Side-chain replacements in a nanobody against 7,8-dihydroneopterin aldolase

The target is 7,8-dihydroneopterin aldolase from Sporomusaceae, an enzyme of folate biosynthesis. The site is a mostly helical surface with adjoining loops, where charged and nonpolar side chains lie together.

Target sequence: MDSIRLQNMIFFGYHGALEAEQQIGQRFMLDAVLYLDLKSAGQSDDLRDTVNYADVYSVIKELVENRRFNLLEGLAEAIAQKILADFFIDKIDIVIRKPSAPVAGIFDYVEISITREKRK

Starting nanobody sequence: EVQLVESGGGLVQPGGSLRLSCAASGFTFGYYDMHWVRQAPGKGLEWIGRISLVGLAFYAPSLKSLVTISRDNSKNTLYLQMNSLRAEDTATYYCVRESFEGGEYILDHWGQGTTVTVSS

In silico complex, binder last:
Amino acid sequence: MDSIRLQNMIFFGYHGALEAEQQIGQRFMLDAVLYLDLKSAGQSDDLRDTVNYADVYSVIKELVENRRFNLLEGLAEAIAQKILADFFIDKIDIVIRKPSAPVAGIFDYVEISITREKRK
Amino acid sequence: EVQLVESGGGLVQPGGSLRLSCAASGFTFGYYDMHWVRQAPGKGLEWIGRISLVGLAFYAPSLKSLVTISRDNSKNTLYLQMNSLRAEDTATYYCVRESFEGGEYILDHWGQGTTVTVSS
């Protein structure tokens, strides 16, 4: 299936269940994969036949920077549902990486990944 | 406390234009999608359209050429511009906030409405 990928978007936010996370904040890295038919836009070379990924980025930025969720799953759900409602796409993958997760251990990050499809 | 107060309604002649305003308070206005919904006398609720938190506007297909939704986040105000008004546009017009609650977007706060009467 055809897709547009917004890869490794970096934001500063205040998501997390711990008080320190909510007050201090941290960086979050996000991927978004937008699934839609790209053939029509490829044939017409017309911006009106595709999804404006700058607008998608703006929506994601507002939600990550200006909202607060206890769980990455909640943030990802809010993003996925909003993008599916605002843009003409069939399916979205959202990946969120949290490198400063409060977990004792040695690793690069905690990652969650969800897939959501437009409801009919 | 969340408050939405519509204004600008009144009596207008067919073919005329009218701009409704909705003053928002008690929340950070720019973080929320906002909707206009109307109810004609004796009829059910009719969705007019919405404007996203980043300013993207969406409309009911039957009204798309007749209305424009805008927002001014610096004034905490939502607007509805209506053109080429018809008798069937006679209704109470409601300003409505959309928020993410319980894992989905819902319409959680409604204004009291402003009445528009289109009459010769």

All structures and outcomes here are computed predictions, and none comes from an experiment. Residues are numbered sequentially along each chain, not by an antibody scheme. Replacements are always in the binder, and each variant is built on and compared with the running best, initially the starting nanobody.

The first variant has lysine in place of Ser52, a CDR2 residue that grazes the target's Asp86. Predicted binding is far weaker. No reliable bound arrangement emerges, possibly because there is little room for a long side chain.

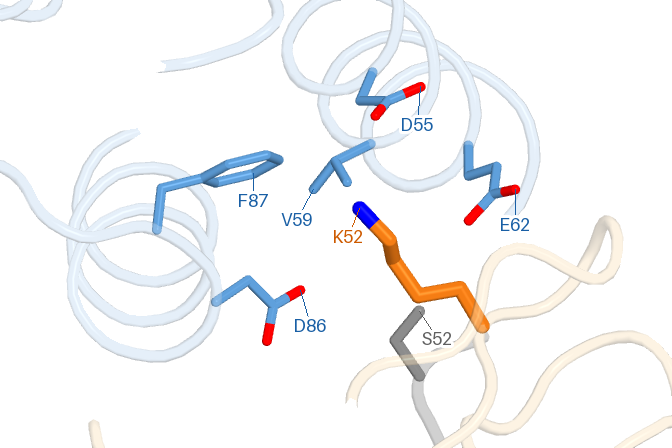
Lysine (orange) in place of Ser52 (gray), with target residues including Glu62, Asp86 and Phe87 in blue. These views use one predicted model apiece and draw its polar contacts as dashes; some don't hold up in repeat predictions, and the text doesn't count them.

Threonine in place of Ser52 adds just a methyl group beside the target's Asp86. The calculation strongly disfavors it. Thr52 rests against that aspartate, while the binder's Tyr31 loses its packing against the target's Arg67, suggesting that even a little extra bulk shifts the nanobody.

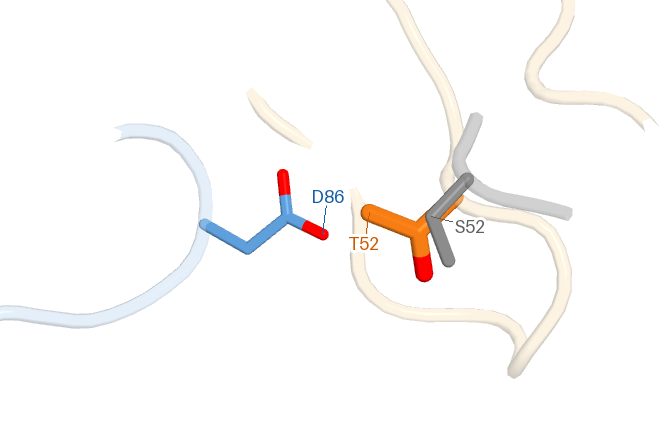
Threonine in place of Ser52, beside the target's Asp86.

Next come lysine in place of both Tyr31 and Arg50, valine in place of Leu56 and leucine in place of Phe58. The tyrosine meets the target's Asn66 and Arg67, and the others cover its Asp55 and Ala85 through Phe87. The set is predicted to be very damaging. Packing against the target's Arg67 and Phe87 disappears, as does a hydrogen bond to its Ala85 backbone, but the cost cannot be assigned to one replacement.

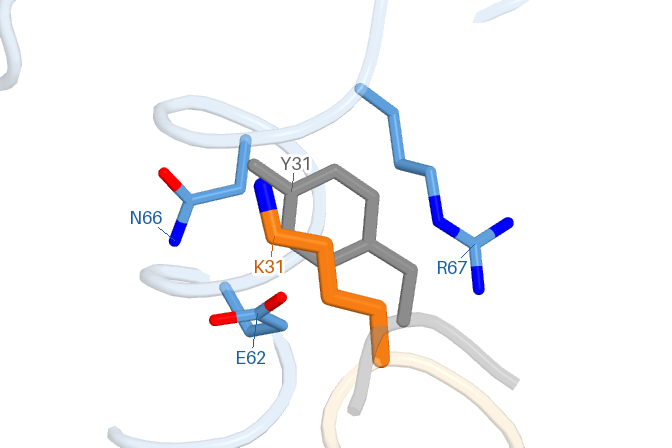
Lysine in place of Tyr31, with the target's Glu62, Asn66 and Arg67.

Isoleucine in place of Arg50 changes a residue that forms a salt bridge with the target's Asp86 and a hydrogen bond to its Ala85 backbone, close to its Lys82. This is predicted to weaken binding greatly. The nanobody cannot be placed with confidence, so those polar bonds probably outweigh any repulsion from the lysine.

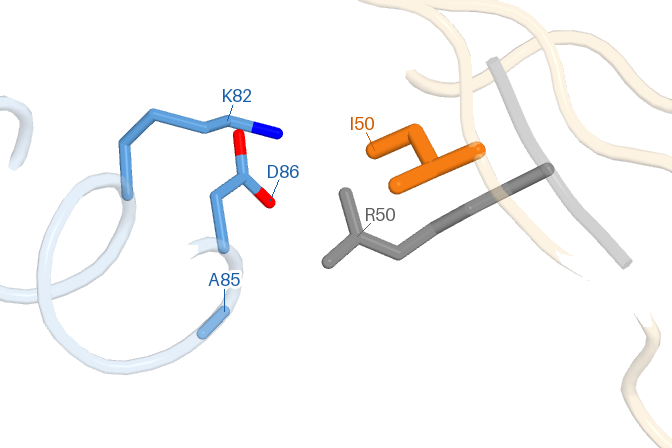
Isoleucine in place of Arg50, with the target's Lys82, Ala85 and Asp86.

Leucine in place of Phe58, now alone, exchanges the ring lying against the target's Asp86 for a branched chain. Predicted binding is much weaker, and the modelled complex is uncertain. A broad, flat side chain may be needed here.

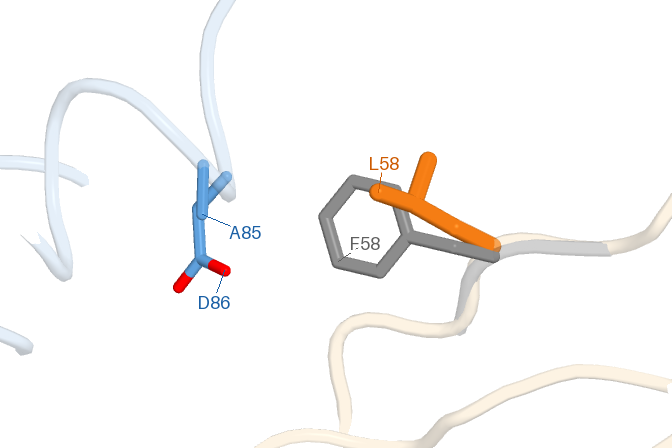
Leucine in place of Phe58, laid onto the earlier design's pose, with the target's Ala85 and Asp86.

Another variant combines phenylalanine in place of Tyr31, asparagine in place of Tyr32, proline in place of Leu53 and lysine in place of Leu56. The tyrosines sit by the target's Asn66 and Arg67, and the leucines touch its Glu62, Asp55 and Phe87. The calculation disfavors the combination. Phe31 and Pro53 remain in contact, but Asn32 has no lasting partner, Lys56 only skims the surface, and the unchanged Val54 leaves the target's Ser58 and Val59. Looser CDR2 packing may contribute.

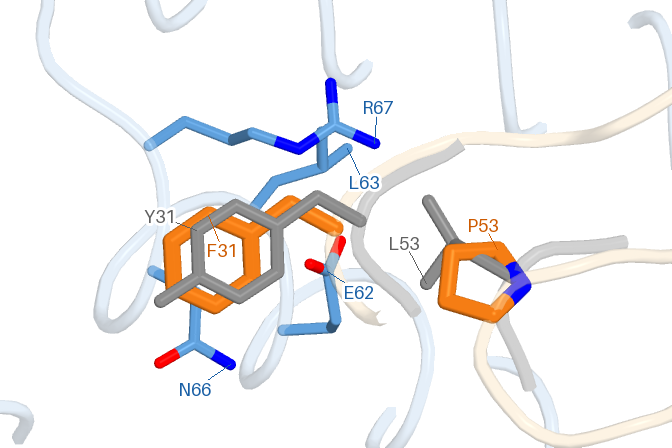
Phenylalanine in place of Tyr31 and proline in place of Leu53, with the target's Glu62, Leu63, Asn66 and Arg67.

Alanine in place of Val54 shortens the CDR2 side chain resting on the target's Ser58 and Val59. Predicted binding is weaker. Ala54 meets the target's Glu62 instead, and the binder's Tyr31 stops packing against the target's Arg67. Valine's shape seems to help seat the loop.

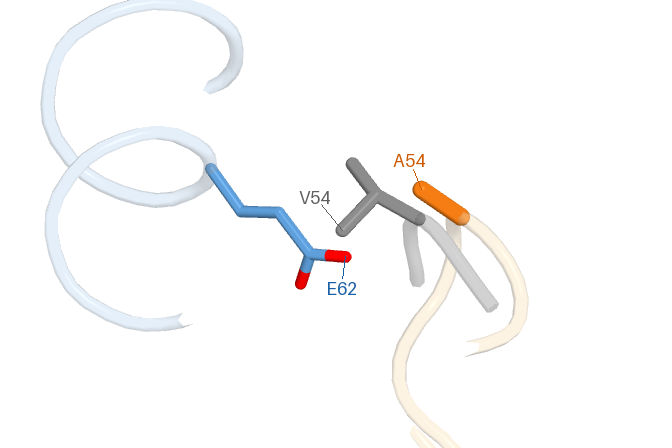
Alanine in place of Val54 near the target's Glu62, with the old binder laid onto the new pose.

In CDR3, tryptophan in place of Tyr105 enlarges a ring that lies against the target's Ala78, Gln81 and Lys82 and donates a hydrogen bond to that alanine's backbone. The calculation favors it, and this variant becomes the running best. Trp105 keeps those interactions and also reaches the target's Leu63 and Arg67, while the binder's Tyr32 takes over from Tyr31 in packing against that arginine. The indole probably buries more surface while still supplying a hydrogen bond donor.

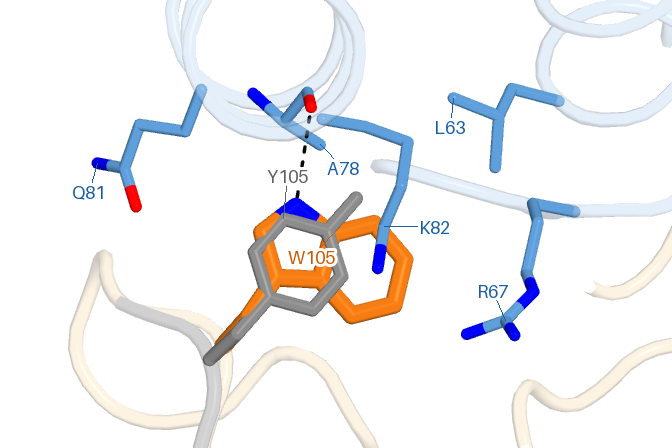
Tryptophan in place of Tyr105, with the target's Leu63, Arg67, Ala78, Gln81 and Lys82.

With Trp105 carried forward, methionine in place of Val54 puts a longer chain by the target's Ser58 and Val59. It is predicted to weaken binding sharply. Met54 moves to the target's Glu62, and although new polar contacts form elsewhere, CDR1 loses contacts with the target's Asn66 and Arg67. As with alanine, the binder appears to settle into a less suitable position.

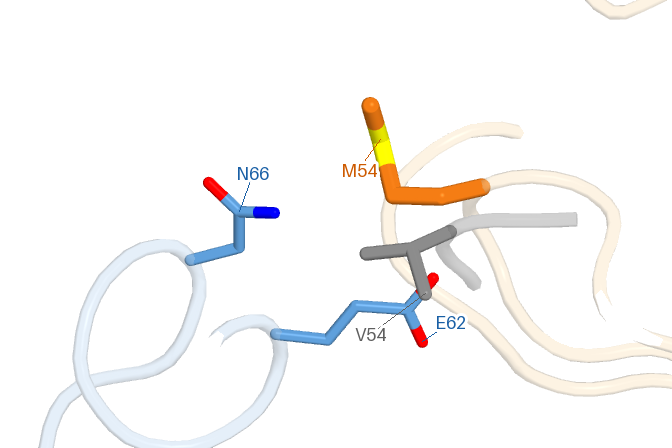
Methionine in place of Val54 near the target's Glu62 and Asn66, with the old binder laid onto the new pose.

Histidine in place of Tyr32, glycine in place of Ser52, arginine in place of Phe58 and aspartate in place of Trp105 come together. The old residues touch the target's Arg67, its Asp86 and the patch around its Ala78. The variant is heavily disfavored by the calculation and yields no dependable complex. Putting charges where large rings sat is a plausible cause, though none of the changes is isolated.

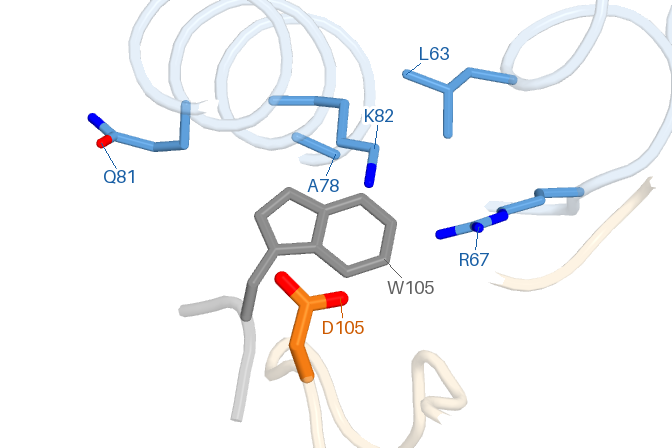
Aspartate in place of Trp105, with the target's Leu63, Arg67, Ala78, Gln81 and Lys82.

Alanine in place of Phe100 removes a CDR3 ring that touches the target's Phe69, Glu77 and Ala78. The replacement is predicted to be tolerated, with essentially no change, and the running best keeps phenylalanine. Ala100 reaches only the target's Phe69, while contacts elsewhere are both gained and lost. Either the ring contributes little or those adjustments compensate.

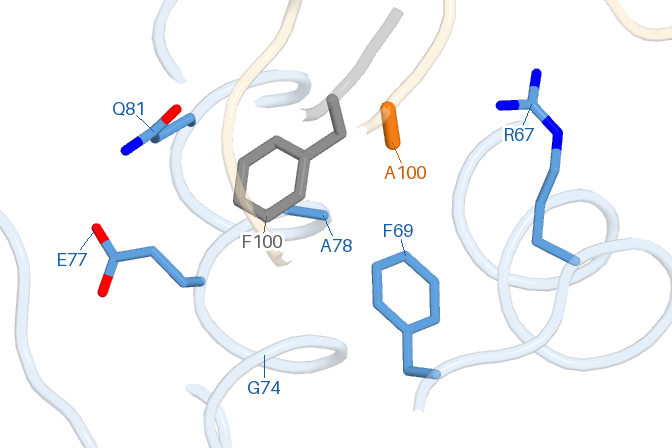
Alanine in place of Phe100, with target residues including Phe69, Glu77 and Ala78.

The next variant has glycine in place of Tyr32, histidine in place of Leu56, arginine in place of Phe100 and leucine in place of Glu104. In order, the originals contact the target's Arg67, its Asp55 and Phe87, its Phe69 patch and, lightly, its Gln81. Predicted binding is far weaker. With no trustworthy placement, the contacts cannot explain why.

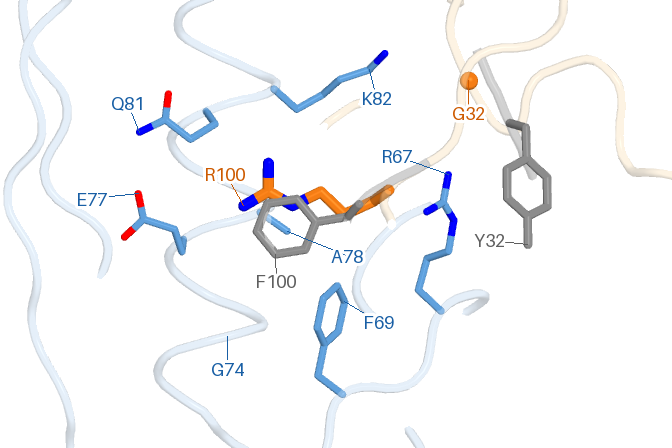
Arginine in place of Phe100 and glycine in place of Tyr32, with target residues including Arg67, Phe69 and Glu77.

Tryptophan in place of Tyr31 is combined with phenylalanine in place of Tyr32, leucine in place of Asp33 and tyrosine in place of Phe100. The old rings meet the target's Asn66, Arg67 and Phe69 patch, and the aspartate pairs with its Lys82. These replacements are predicted to be severely damaging. The binding arrangement is unresolved, and removal of the salt bridge is one possible reason among several.

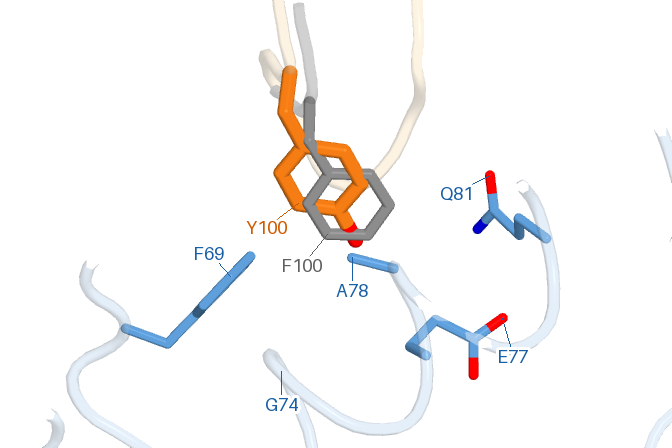
Tyrosine in place of Phe100, with target residues including Phe69, Glu77 and Ala78.

Aspartate in place of Glu98 shortens the CDR3 acid that also pairs with the target's Lys82. The calculation disfavors this change. Asp98 only brushes the target's Lys82 and Arg67, which suggests that the salt bridge needs glutamate's reach as well as its charge.

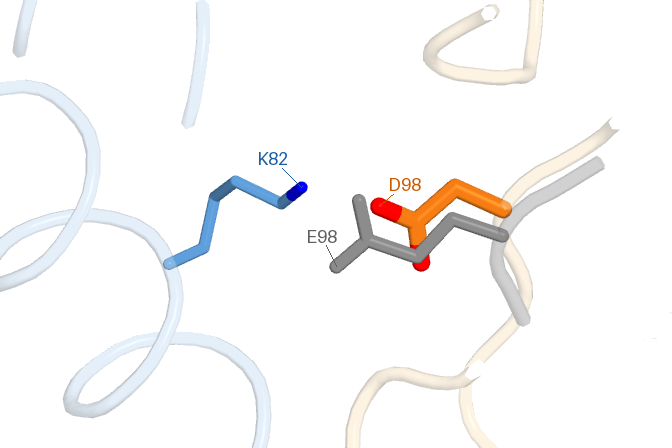
Aspartate in place of Glu98, with the target's Lys82.

Tyrosine in place of Phe58 adds a hydroxyl to the ring on the target's Asp86. Predicted binding is weaker. Tyr58 keeps the packing and gains a hydrogen bond to that aspartate's backbone, so the contacts do not account for the result.

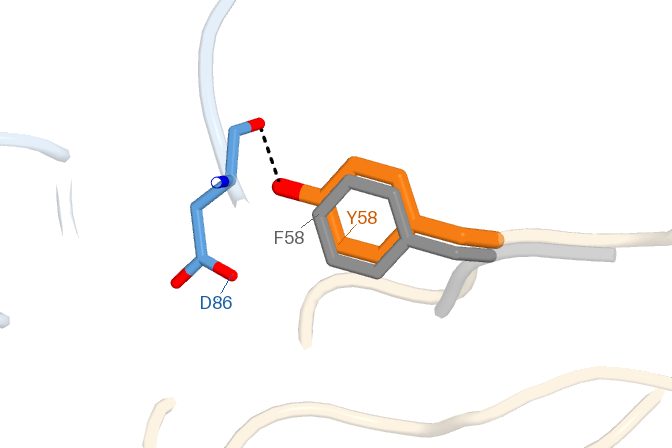
Tyrosine in place of Phe58, with the target's Asp86.

Phenylalanine in place of Leu53 enlarges a CDR2 residue whose only partner is the target's Glu62. It is predicted to strengthen binding and joins Trp105 in the running best. Phe53 also touches the target's Val59, Leu63 and Lys82. Filling the space among these side chains likely outweighs some contacts lost at the target's Asn66 and Arg67.

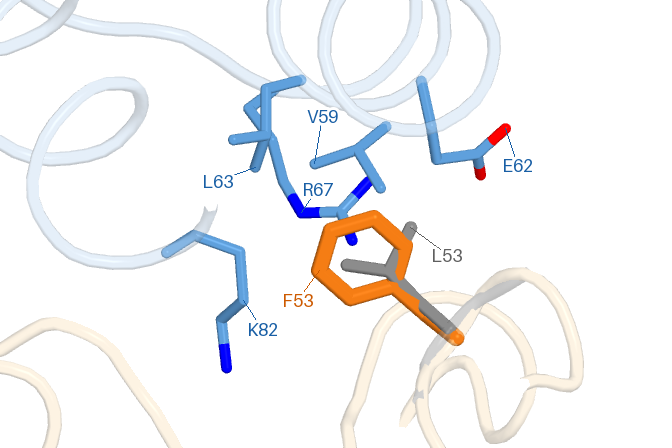
Phenylalanine in place of Leu53, with the target's Val59, Glu62, Leu63, Arg67 and Lys82.

Tyrosine in place of Phe53 brings a hydroxyl into that same cluster of target residues. The calculation disfavors it by a wide margin. Tyr53 forms a hydrogen bond to the target's Val59 backbone but loses its Lys82 contact. Accommodating the hydroxyl may displace the ring, at a cost the new bond does not repay.

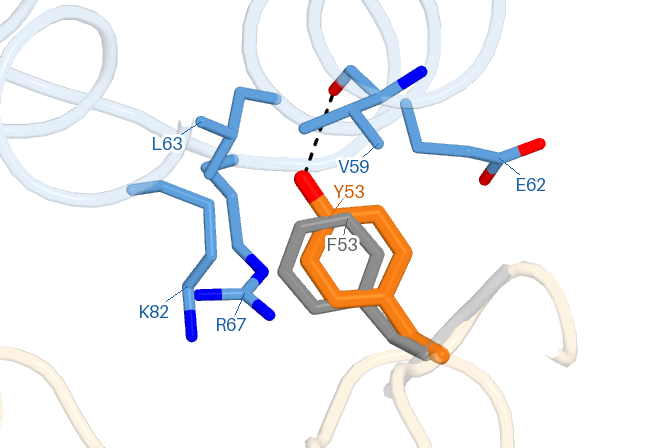
Tyrosine in place of Phe53, with the target's Val59, Glu62, Leu63, Arg67 and Lys82.

Another combination has lysine in place of Arg50, isoleucine in place of Leu56, tyrosine in place of Phe58 and aspartate in place of Ser99. The old CDR2 residues cover the target's Asp55 and Ala85 through Phe87, while the CDR3 serine has no stable partner. The set is predicted to be advantageous and becomes the running best. Asp99 forms a salt bridge with the target's Arg67, which the binder's Tyr32 and Trp105 touch again. Lys50 and Tyr58 both engage the target's Asp86, and Ile56 retains only the target's Asp55. The new salt bridge is a plausible contributor, since Tyr58 alone is disfavored in an earlier background, but no variant isolates it.

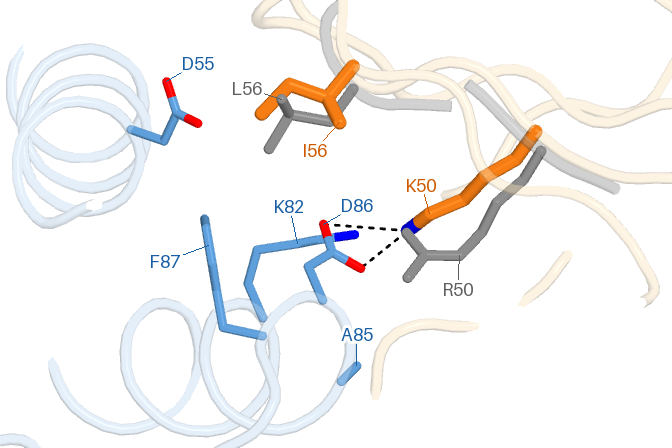
Lysine in place of Arg50 and isoleucine in place of Leu56, with the target's Asp55, Lys82, Ala85, Asp86 and Phe87.

This variant is the best overall, differing from the start by Lys50, Phe53, Ile56, Tyr58, Asp99 and Trp105. Its predicted binding is far stronger than the starting nanobody's, and its interface is modelled with confidence.

Final nanobody sequence: EVQLVESGGGLVQPGGSLRLSCAASGFTFGYYDMHWVRQAPGKGLEWIGKISFVGIAYYAPSLKSLVTISRDNSKNTLYLQMNSLRAEDTATYYCVREDFEGGEWILDHWGQGTTVTVSS

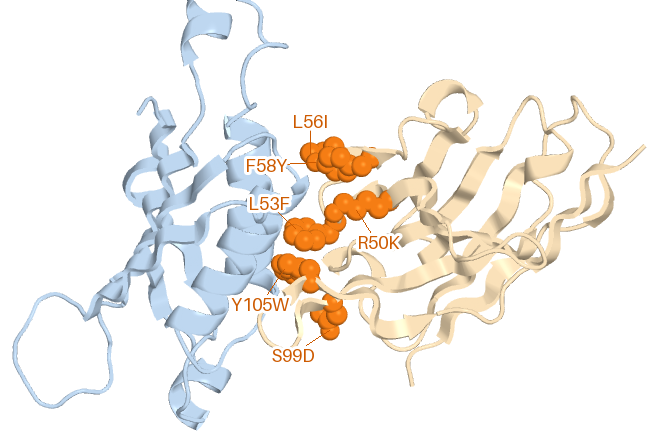
The final complex, with the target pale blue, the binder pale orange and side chains that differ from the start as orange spheres.

On this target, the predictions favor large aromatic side chains around its Leu63 and Lys82. The binder's Phe53 and Trp105 have the clearest support, each from a single replacement. Around them, the favored design matches the target's charges, with Asp33 and Glu98 facing the target's Lys82, a basic residue at position 50 facing its Asp86 and, less certainly, an aspartate at position 99 facing its Arg67. The predictions also favor a small serine at binder position 52, valine at 54 and an aromatic ring at 58, while position 100 tolerates alanine. They argue against extra bulk at 52, a hydroxyl on the ring at 53, a smaller or longer residue at 54, aliphatic replacements at 50 or 58, and a shorter acid at 98.